Target, an SMI1/KNR4 family protein from Clostridium: MNDIREKITELINNYYDEGFFLGNTEESLIKEIEIRLGIILPESYKWYVKTYGCGGIGFDIIGVGKDNNLSVVNSTEKYRKFGLAKGLVVIEDVGEWIYCLDTDRIKDNECPVVTWSMHDKDGVIERNDNFYEYLLGNLNEAIDNL

Starting binder, an 84-residue miniprotein: MKRVSFDRTMLENPPERIGKIRRVFTDEGVKYVRILRAEIKGDILIYTFKSKETGEVTTVEIDLSKYDFDEDYEEVRDALREVV

Modelled complex:
């Protein structure tokens, strides 16, 4: 955990100006996300949102937006109206599909990242082992394209 | 890049994204662009991108009036009005 978080932090620090980050947010807003969505978030995502709010380098993580708007709550509740399972939390939206935390599968404070599409609700759900691996993969890809 | 898929996160914080690298999803696959410009004219959100691979400049226009937004739409409109 600490080693991968330190690596992610180093990459973000080195390339911070290439990406969009809104900035740190209050712990109380992280707890409010969990309450409103009725789920428990993985420690990796809570750390990311607490530290950076939302955003990324190339990729764009949904979290807490401008004026403390709970963007991840708004996005997740929106897709729940279109059939998104209650344990899935929307963390990146690319239009044709979305990336979600599968919080029904939390183990050791982490959970997989999966994909879901409202246009193929029974479609394939692809996954990363956890949010740290999702971040690291996305960071490496973005840096390779600078 | 002929078509860029609408990514709902493009609605958030358009002014702060200017100059930043972004991955976008196109009919030719995932591409990396630099955002050159973001503005709103009435209900039209306008992004201008420059492809990292080819240098091609593309403009994407999003008609916000055609979306049934709730809080997201109002937040985007307020943010964009402060920029313009």
């Amino acid at each position: 955990m600490n080693d991968i978080r330190e690596k992610i932090t180093e990459l973000i620090n080195n390339y911070y100006d290439e990406g969009f980050f809104l900035g740190n947010t209050e712990e109380s807003l992280i707890k409010e996300i969990e309450i409103r969505l009725g789920i428990i978030l993985p420690e990796s995502y809570k750390w990311y949102v607490k530290t950076y709010g939302c955003g990324g380098i190339g990729f764009d993580i949904i979290g807490v937006g401008k004026d403390n708007n709970l963007s991840v709550v708004n996005s997740t509740e929106k897709y729940r109206k279109f059939g998104l399972a209650k344990g899935l939390v929307v963390i990146e939206d690319v239009g044709e599909w979305i990336y979600c935390l599968d919080t029904d599968r939390i183990k050791d404070n982490e959970c997989p990242v999966v994909t879901w599409s409202m246009h193929d609700k029974d479609g394939v759900i692809e996954r990363n082992d956890n949010f740290y691996e999702y971040l690291l993969g996305n960071l490496n890809e973005a840096i390779d394209n600078l | 890049m002929k078509r860029v898929s609408f990514d709902r996160t493009m609605l958030e914080n358009p002014p702060e994204r200017i100059g930043k690298i972004r991955r976008v999803f196109t009919d030719e696959g995932v591409k990396y662009v630099r955002i050159l410009r973001a503005e709103i004219k009435g209900d039209i959100l306008i992004y201008t991108f420059k492809s990292k691979e080819t240098g091609e400049v593309t403009t994407v226009e999003i008609d916000l009036s055609k979306y049934d937004f709730d809080e997201d739409y109002e937040e985007v409109r307020d943010a964009l009005r402060e920029v313009v």

The target site combined acidic residues (D17, E18, D60, E92, D93, E96, E141) with nonpolar ones (F20, I57, F59, V94, W97, A142, L146). The binder met it with an N-terminal loop and its first two strands, and the first strand formed backbone hydrogen bonds with target E18 and G58. All structures were modeled, so every effect on binding is a prediction rather than a measurement. Substitutions refer to the binder, and each variant was made from and compared with the baseline, the best design up to that point.

## Variant 1: I21L, K52G, E75G

When I21L, K52G and E75G were introduced into the starting design, predicted binding was essentially unchanged, and the baseline was kept. In the first strand, L21 preserved both backbone hydrogen bonds but lay against target G58 and A142 instead of E18, I57 and L146. G52 gave up a loop contact with target L146, while helix position 75 had no consistent contact in either form.

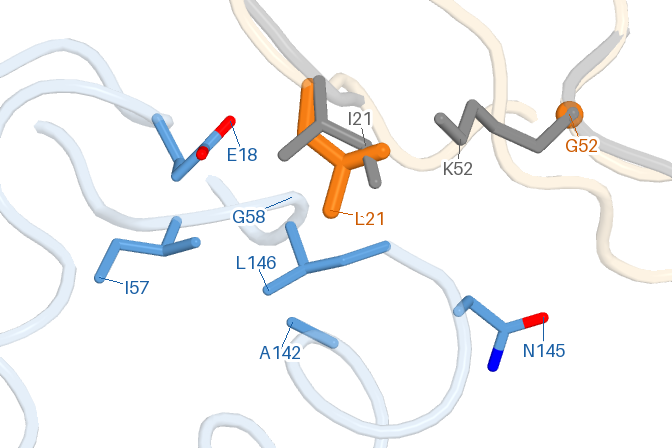
I21L and K52G near target E18, I57, G58, A142 and L146, with old side chains in gray, new ones in orange and target residues in blue. In every panel, a dashed line is a polar contact in that particular model; the text counts only contacts that most of the models share.

## Variant 2: F25Y

Following F25Y, predicted binding was about the same, and the substitution was not retained. This first-strand ring still rested on target V94 and, as tyrosine, also reached W97, while binder R23 lost contact with target F59. The added hydroxyl appeared to be accommodated without a net benefit.

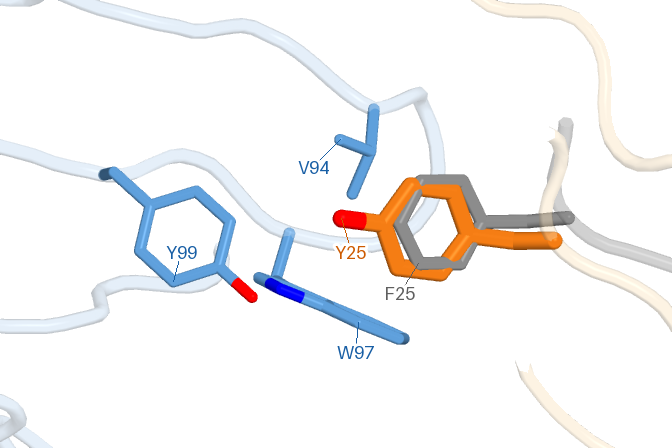
F25Y beside target V94, W97 and Y99.

## Variant 3: R17P

Swapping in R17P gave a weaker predicted binder. In the N-terminal loop, R17 had lain against target F20 and formed a salt bridge with D60, whereas proline kept only the F20 contact. The binder also moved, losing the hydrogen bond from its T9 to target D60 and the contact of its N13 with F20. The missing charge probably mattered, although proline may also have constrained the loop.

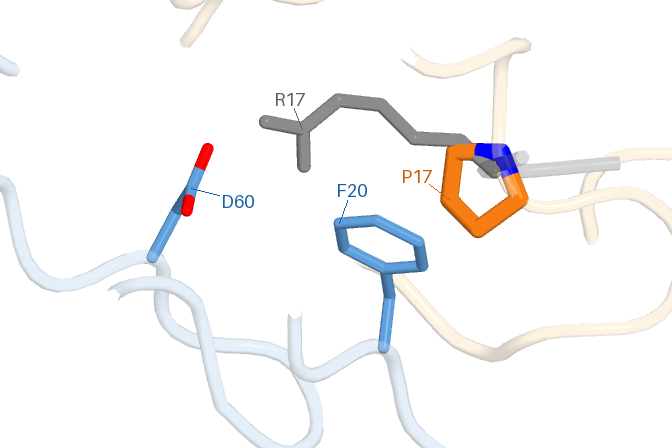
R17P with target F20 and D60.

## Variant 4: D7N

D7N was expected to strengthen the complex, and this variant became the baseline. Loop residue D7 had touched target D93 and V94, while N7 touched only D93, so added contact did not explain the gain. More plausibly, the amide removed a negative charge from an acidic neighborhood while preserving the size and polarity of the side chain.

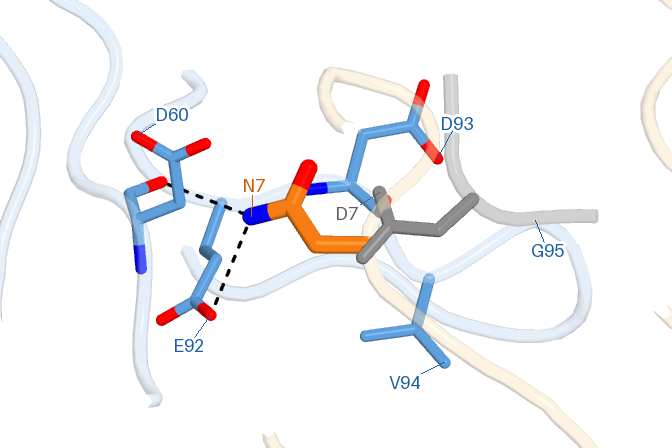
D7N among target D60, E92, D93 and V94.

## Variant 5: E16D

With E16D introduced, modeled binding remained essentially as before, and the baseline stood. The shorter acidic side chain kept the loop's contact with target F20, and binder E12 gained a hydrogen bond to target S71. In this background, the extra methylene of glutamate seemed dispensable.

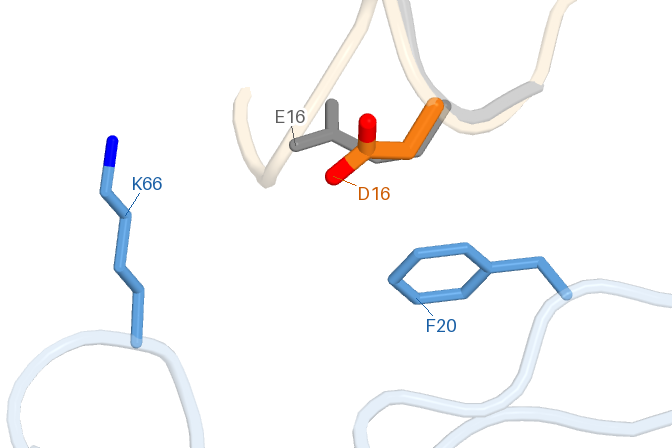
E16D near target F20 and K66.

## Variant 6: N7L

Following N7L, predicted binding was reduced. Asparagine had touched target D93, but leucine made no consistent contact with the target. Since both are uncharged, the earlier gain probably required more than removal of a charge, with a small polar amide suiting this acidic surface better than a hydrocarbon.

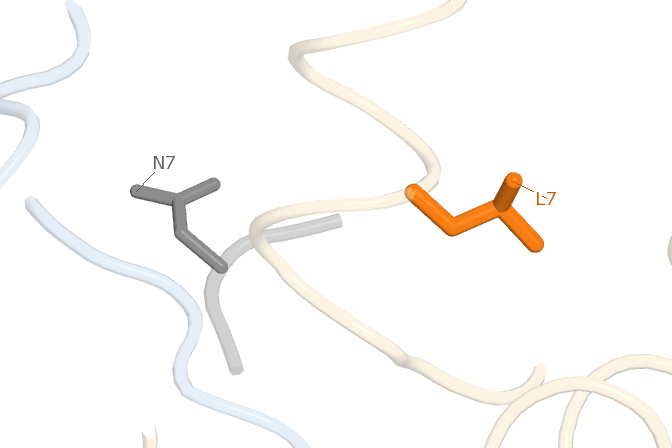
N7L with the old binder superimposed on the new pose, where no target residue is near enough to be drawn.

## Variant 7: T9Y, R23K, F25M

Swapping in T9Y, R23K and F25M produced a much weaker predicted binder. Y9 still touched target D60 but lacked threonine's hydrogen bond to it. K23 kept the hydrogen bonds to target G58 and N138 but lost both of arginine's salt bridges, to E92 and E141, suggesting that positive charge alone could not replace the longer, forked guanidinium side chain. M25 retained target V94 but not W97, which F25 reached in this baseline. The individual costs could not be separated.

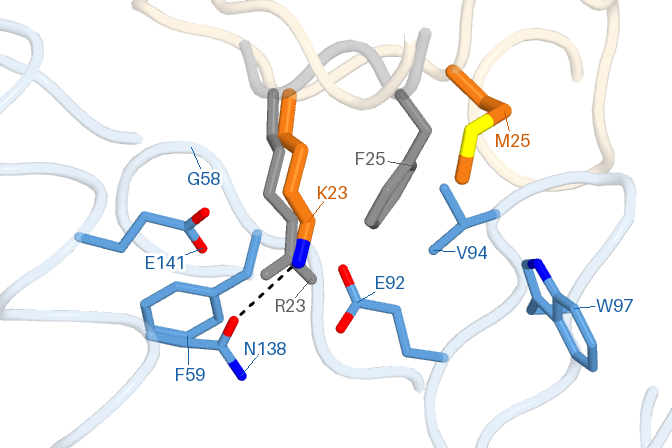
R23K and F25M with target G58, E92, V94, W97, N138 and E141.

## Variant 8: E16D, I21P, F25H

Together, E16D, I21P and F25H were expected to weaken the complex greatly. D16 and H25 preserved their predecessors' contacts, and E16D alone had been neutral. P21 lost the backbone hydrogen bond to target E18 and the contact with I57. Because proline has no amide hydrogen and fits poorly in a paired strand, it was the likeliest cause, though it was not tested alone. New hydrogen bonds from binder S5 and K52 did not compensate.

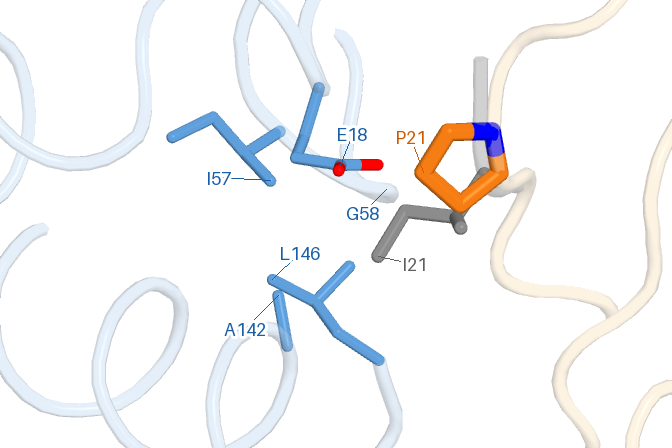
I21P beside target E18, I57, G58 and L146.

## Variant 9: S5E, R23L, K52H

When S5E, R23L and K52H were introduced, predicted binding fell sharply, and the binder could not be placed reliably on the target. Leucine could not supply the salt bridges of R23 to target E92 and E141 or its side-chain hydrogen bonding. S5E added an acid where serine had grazed target V94 and E96, and K52H altered the residue adjoining target L146. Loss of R23 was a plausible cause, but there were no dependable new contacts to confirm it.

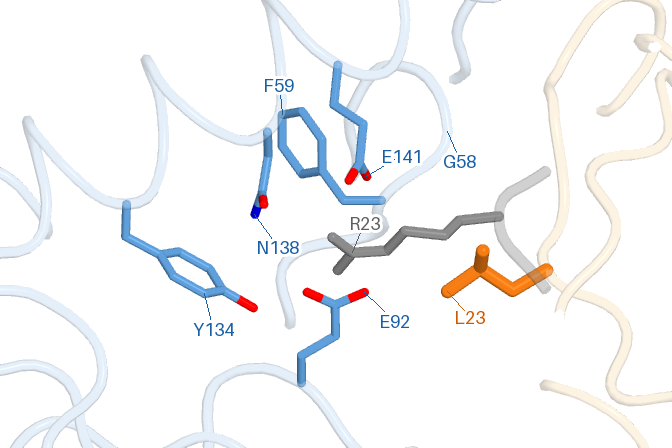
R23L superimposed on the earlier design's pose, with target G58, F59, E92, N138 and E141.

## Variant 10: E16Y

Following E16Y, predicted binding was greatly reduced. Tyrosine still touched target F20, and the only interaction lost was a hydrogen bond from binder K20 to the backbone of target G19, so the contacts explained little of the drop. Given that aspartate had been tolerated, this position may have favored a negative charge near target K66, or had little room for a ring.

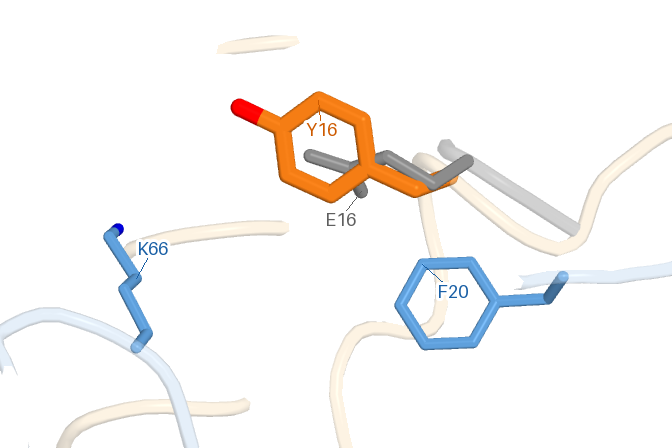
E16Y near target F20 and K66.

## Variant 11: R17F, Y32W, E56K

Swapping in R17F, Y32W and E56K left a weaker predicted binder. F17 stayed against target F20 but could not form the salt bridge with D60. In the second strand, W32 covered the same target residues as tyrosine (G58, E141, A142 and N145) without its hydrogen bond to E141. Position 56 remained outside the interface. Either polar loss could have contributed, and new contacts along the N-terminal loop did not offset the decline.

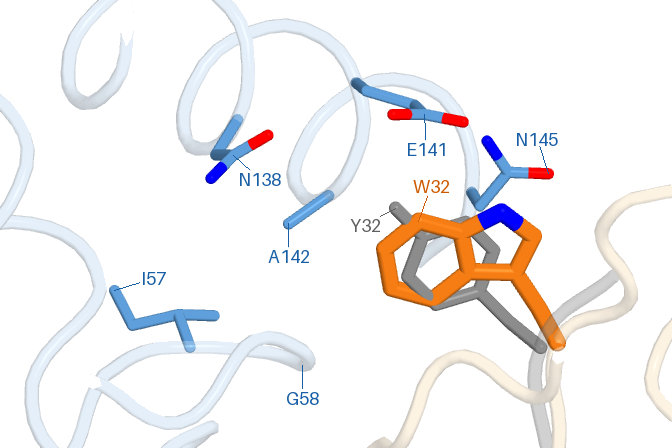
Y32W against target G58, E141, A142 and N145.

## Variant 12: K52M

K52M was expected to leave the complex about as stable as before, and it was not retained. Methionine rested on target L146 as lysine had, suggesting that this loop contact did not need a charge. The hydrogen bond from binder K20 to target G19 disappeared here too, making it an unlikely explanation for the large effect of E16Y.

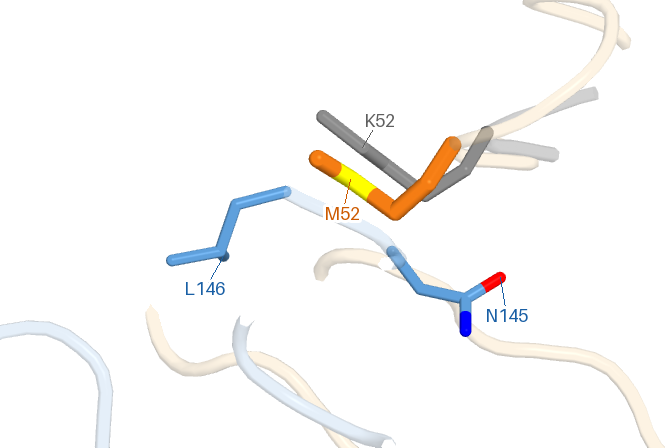
K52M beside target N145 and L146.

## Variant 13: N7S, N13Y, R17P

When N7S, N13Y and R17P were introduced, modeled binding was greatly weakened. S7 exchanged contact with target D93 for a hydrogen bond to D60. Y13 extended beyond target F20 to G65 and K66, hydrogen bonding to the K66 backbone. However, P17 lost both F20 and D60, and the binder settled in a different position, without the contact of its I21 with target I57 or the salt bridge from its R22 to D60. R17P, already unfavorable alone, probably contributed.

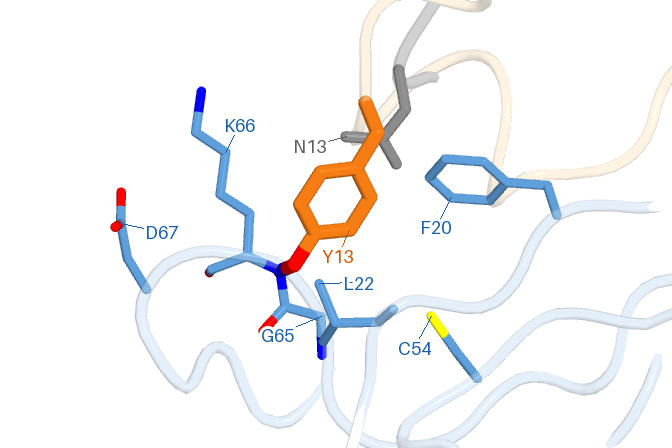
N13Y with target F20, G65 and K66.

## Variant 14: F6R, R17M, Y73F

Following F6R, R17M and Y73F, predicted binding was reduced, and the binder was displaced. R6 brought a positive charge near target K78, where phenylalanine had made no consistent contact, although binder R8 ceased to lie near that lysine. M17 preserved contact with target F20 but not the D60 salt bridge, and helix position 73 stayed off the interface. The result again suggested that nonpolar contact at position 17 was insufficient, though R6 may have shared the cost.

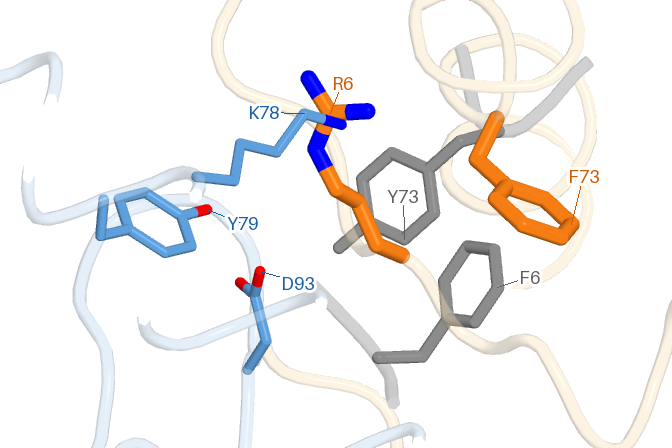
F6R and Y73F with the old binder superimposed on the new pose, showing target K78, Y79 and D93.

## Variant 15: S5V, F25Y, Y73L

Swapping in S5V, F25Y and Y73L yielded a weaker predicted binder. V5 lay against target E96, which serine had only brushed, Y25 kept target V94 and W97, and L73 did not engage the target. The contacts offered no clear explanation. Since F25Y had been neutral earlier, a nonpolar group beside E96 or a change within the binder's own helix seemed more likely causes.

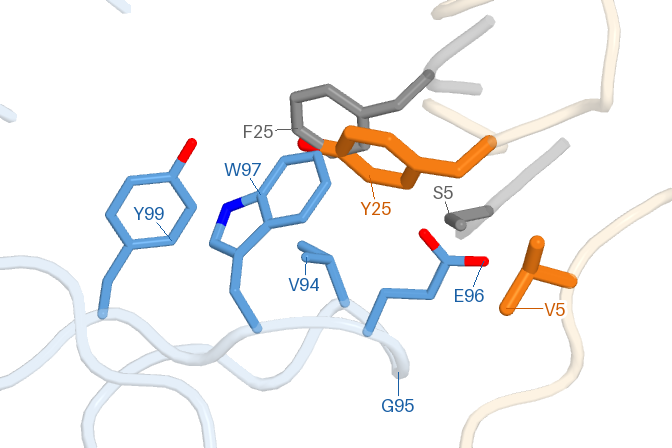
F25Y and S5V with target V94, E96 and W97.

## Variant 16: R22Q, F25Y, T58V

The combination of R22Q, F25Y and T58V was expected to strengthen the complex, and it became the baseline, with N7 retained. In the first strand, Q22 gave up the salt bridge to target D60 and only skimmed G58, while Y25 kept V94 and W97. V58, in the binder's fourth strand, made no consistent target contact. Binder R23 lost target F59 and its E92 salt bridge, and Y32 lost its hydrogen bond to target E141.

The N-terminal loop, however, engaged more closely. Binder S5 hydrogen bonded to the backbone of target V94, R8 met target D93, and N13 reached target K66. This rearrangement may have outweighed the losses, but no single substitution could be credited.

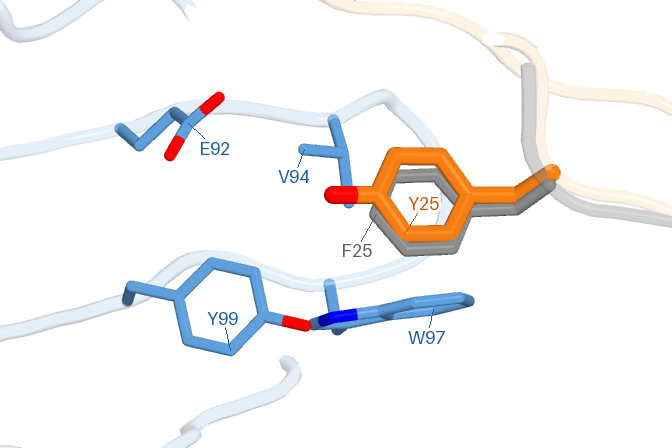
F25Y with target E92, V94, W97 and Y99.

## Variant 17: N7L, E16D, K52Q

When N7L, E16D and K52Q were introduced into the new baseline, predicted binding was far weaker. L7 touched more of the target, adding F59 and V94, but lacked the hydrogen bond that N7 now made to E92. D16 lost a salt bridge that E16 now formed with target K66, so its earlier neutrality may not have carried over. Q52 made only slight contact with target N145 and L146. Binder R3, S5 and N13 also lost interactions, suggesting a loosened loop that new hydrogen bonds from the strands did not make up for.

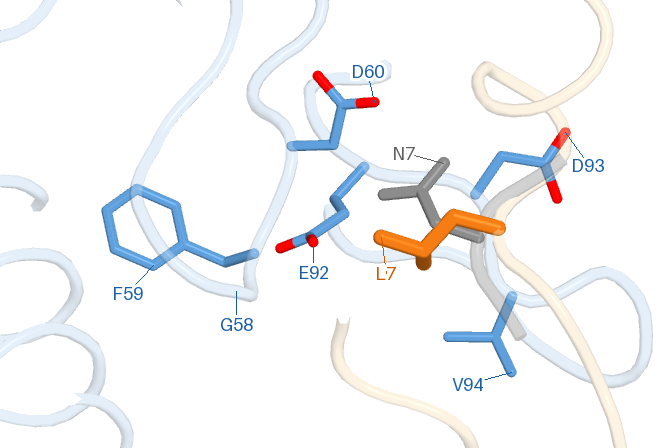
N7L among target F59, D60, E92 and V94.

## Variant 18: S5L

Following S5L, predicted binding was reduced. Leucine spread across target V94, E96 and W97 but lost serine's hydrogen bond to the V94 backbone. A small polar side chain apparently served this position better than additional nonpolar contact, consistent with the earlier declines in variants carrying glutamate or valine here.

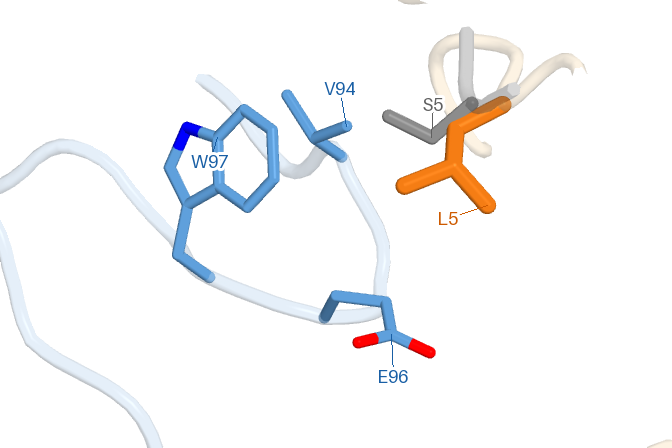
S5L against target V94, E96 and W97.

## Variant 19: N7I, R17W, I21Y

Swapping in N7I, R17W and I21Y gave a much weaker predicted binder, with no dependable placement on the target. I7 could not reproduce the amide's hydrogen bond to target E92, nor W17 the salt bridge to D60. Y21 introduced a large ring where isoleucine had fitted against target I57, G58 and L146. Any of the three could have contributed.

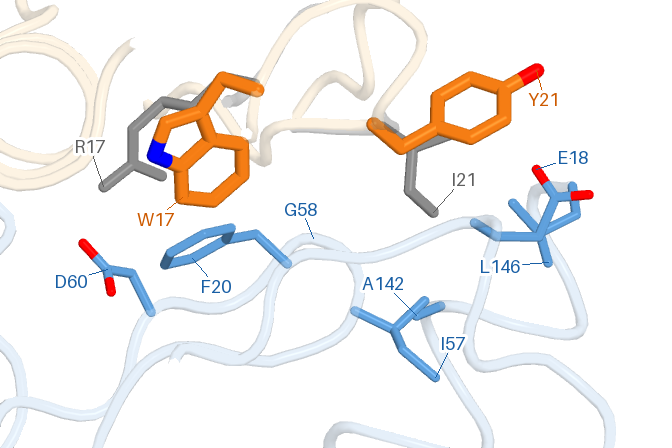
I21Y and R17W with target E18, F20, I57, G58, D60 and L146.

## Final design and target preferences

Variant 16 was the best design overall, carrying D7N, R22Q, F25Y and T58V. Its predicted binding was far better than that of the starting design, and its interface was modeled with confidence.

Final binder: MKRVSFNRTMLENPPERIGKIQRVYTDEGVKYVRILRAEIKGDILIYTFKSKETGEVVTVEIDLSKYDFDEDYEEVRDALREVV

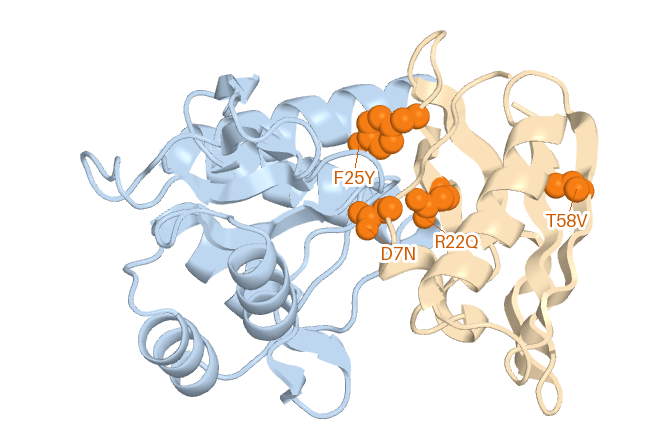
The final complex, with the target in pale blue, the binder in pale orange and side chains that differ from the start as orange spheres.

The predictions favored a binder loop with specific polar partners for this largely acidic site. Single substitutions supported serine over leucine at position 5 by target V94, asparagine over aspartate or leucine at 7 near target E92 and D93, and an acid over tyrosine at 16 near target F20 and K66. Arginine at 17 paired with target D60 while covering F20, and every variant replacing it fared worse. Binder R3, R8 and T9 added polar links to target E96, D93 and D60, respectively.

In the strands, the evidence came mostly from combined substitutions. It favored isoleucine or leucine at 21 with backbone pairing intact, arginine at 23 toward target N138 and E141, phenylalanine or tyrosine at 25 over target V94 and W97, and tyrosine at 32 against target E141, A142 and N145. Binder R34 formed a further salt bridge with target E18, whereas the charges at binder positions 22 and 52 appeared dispensable. Overall, the predictions argued against proline at 17 or 21, an acid at 7, and trading the loop's hydrogen bonds and salt bridges for hydrophobic bulk, even when the new side chain touched more of the target.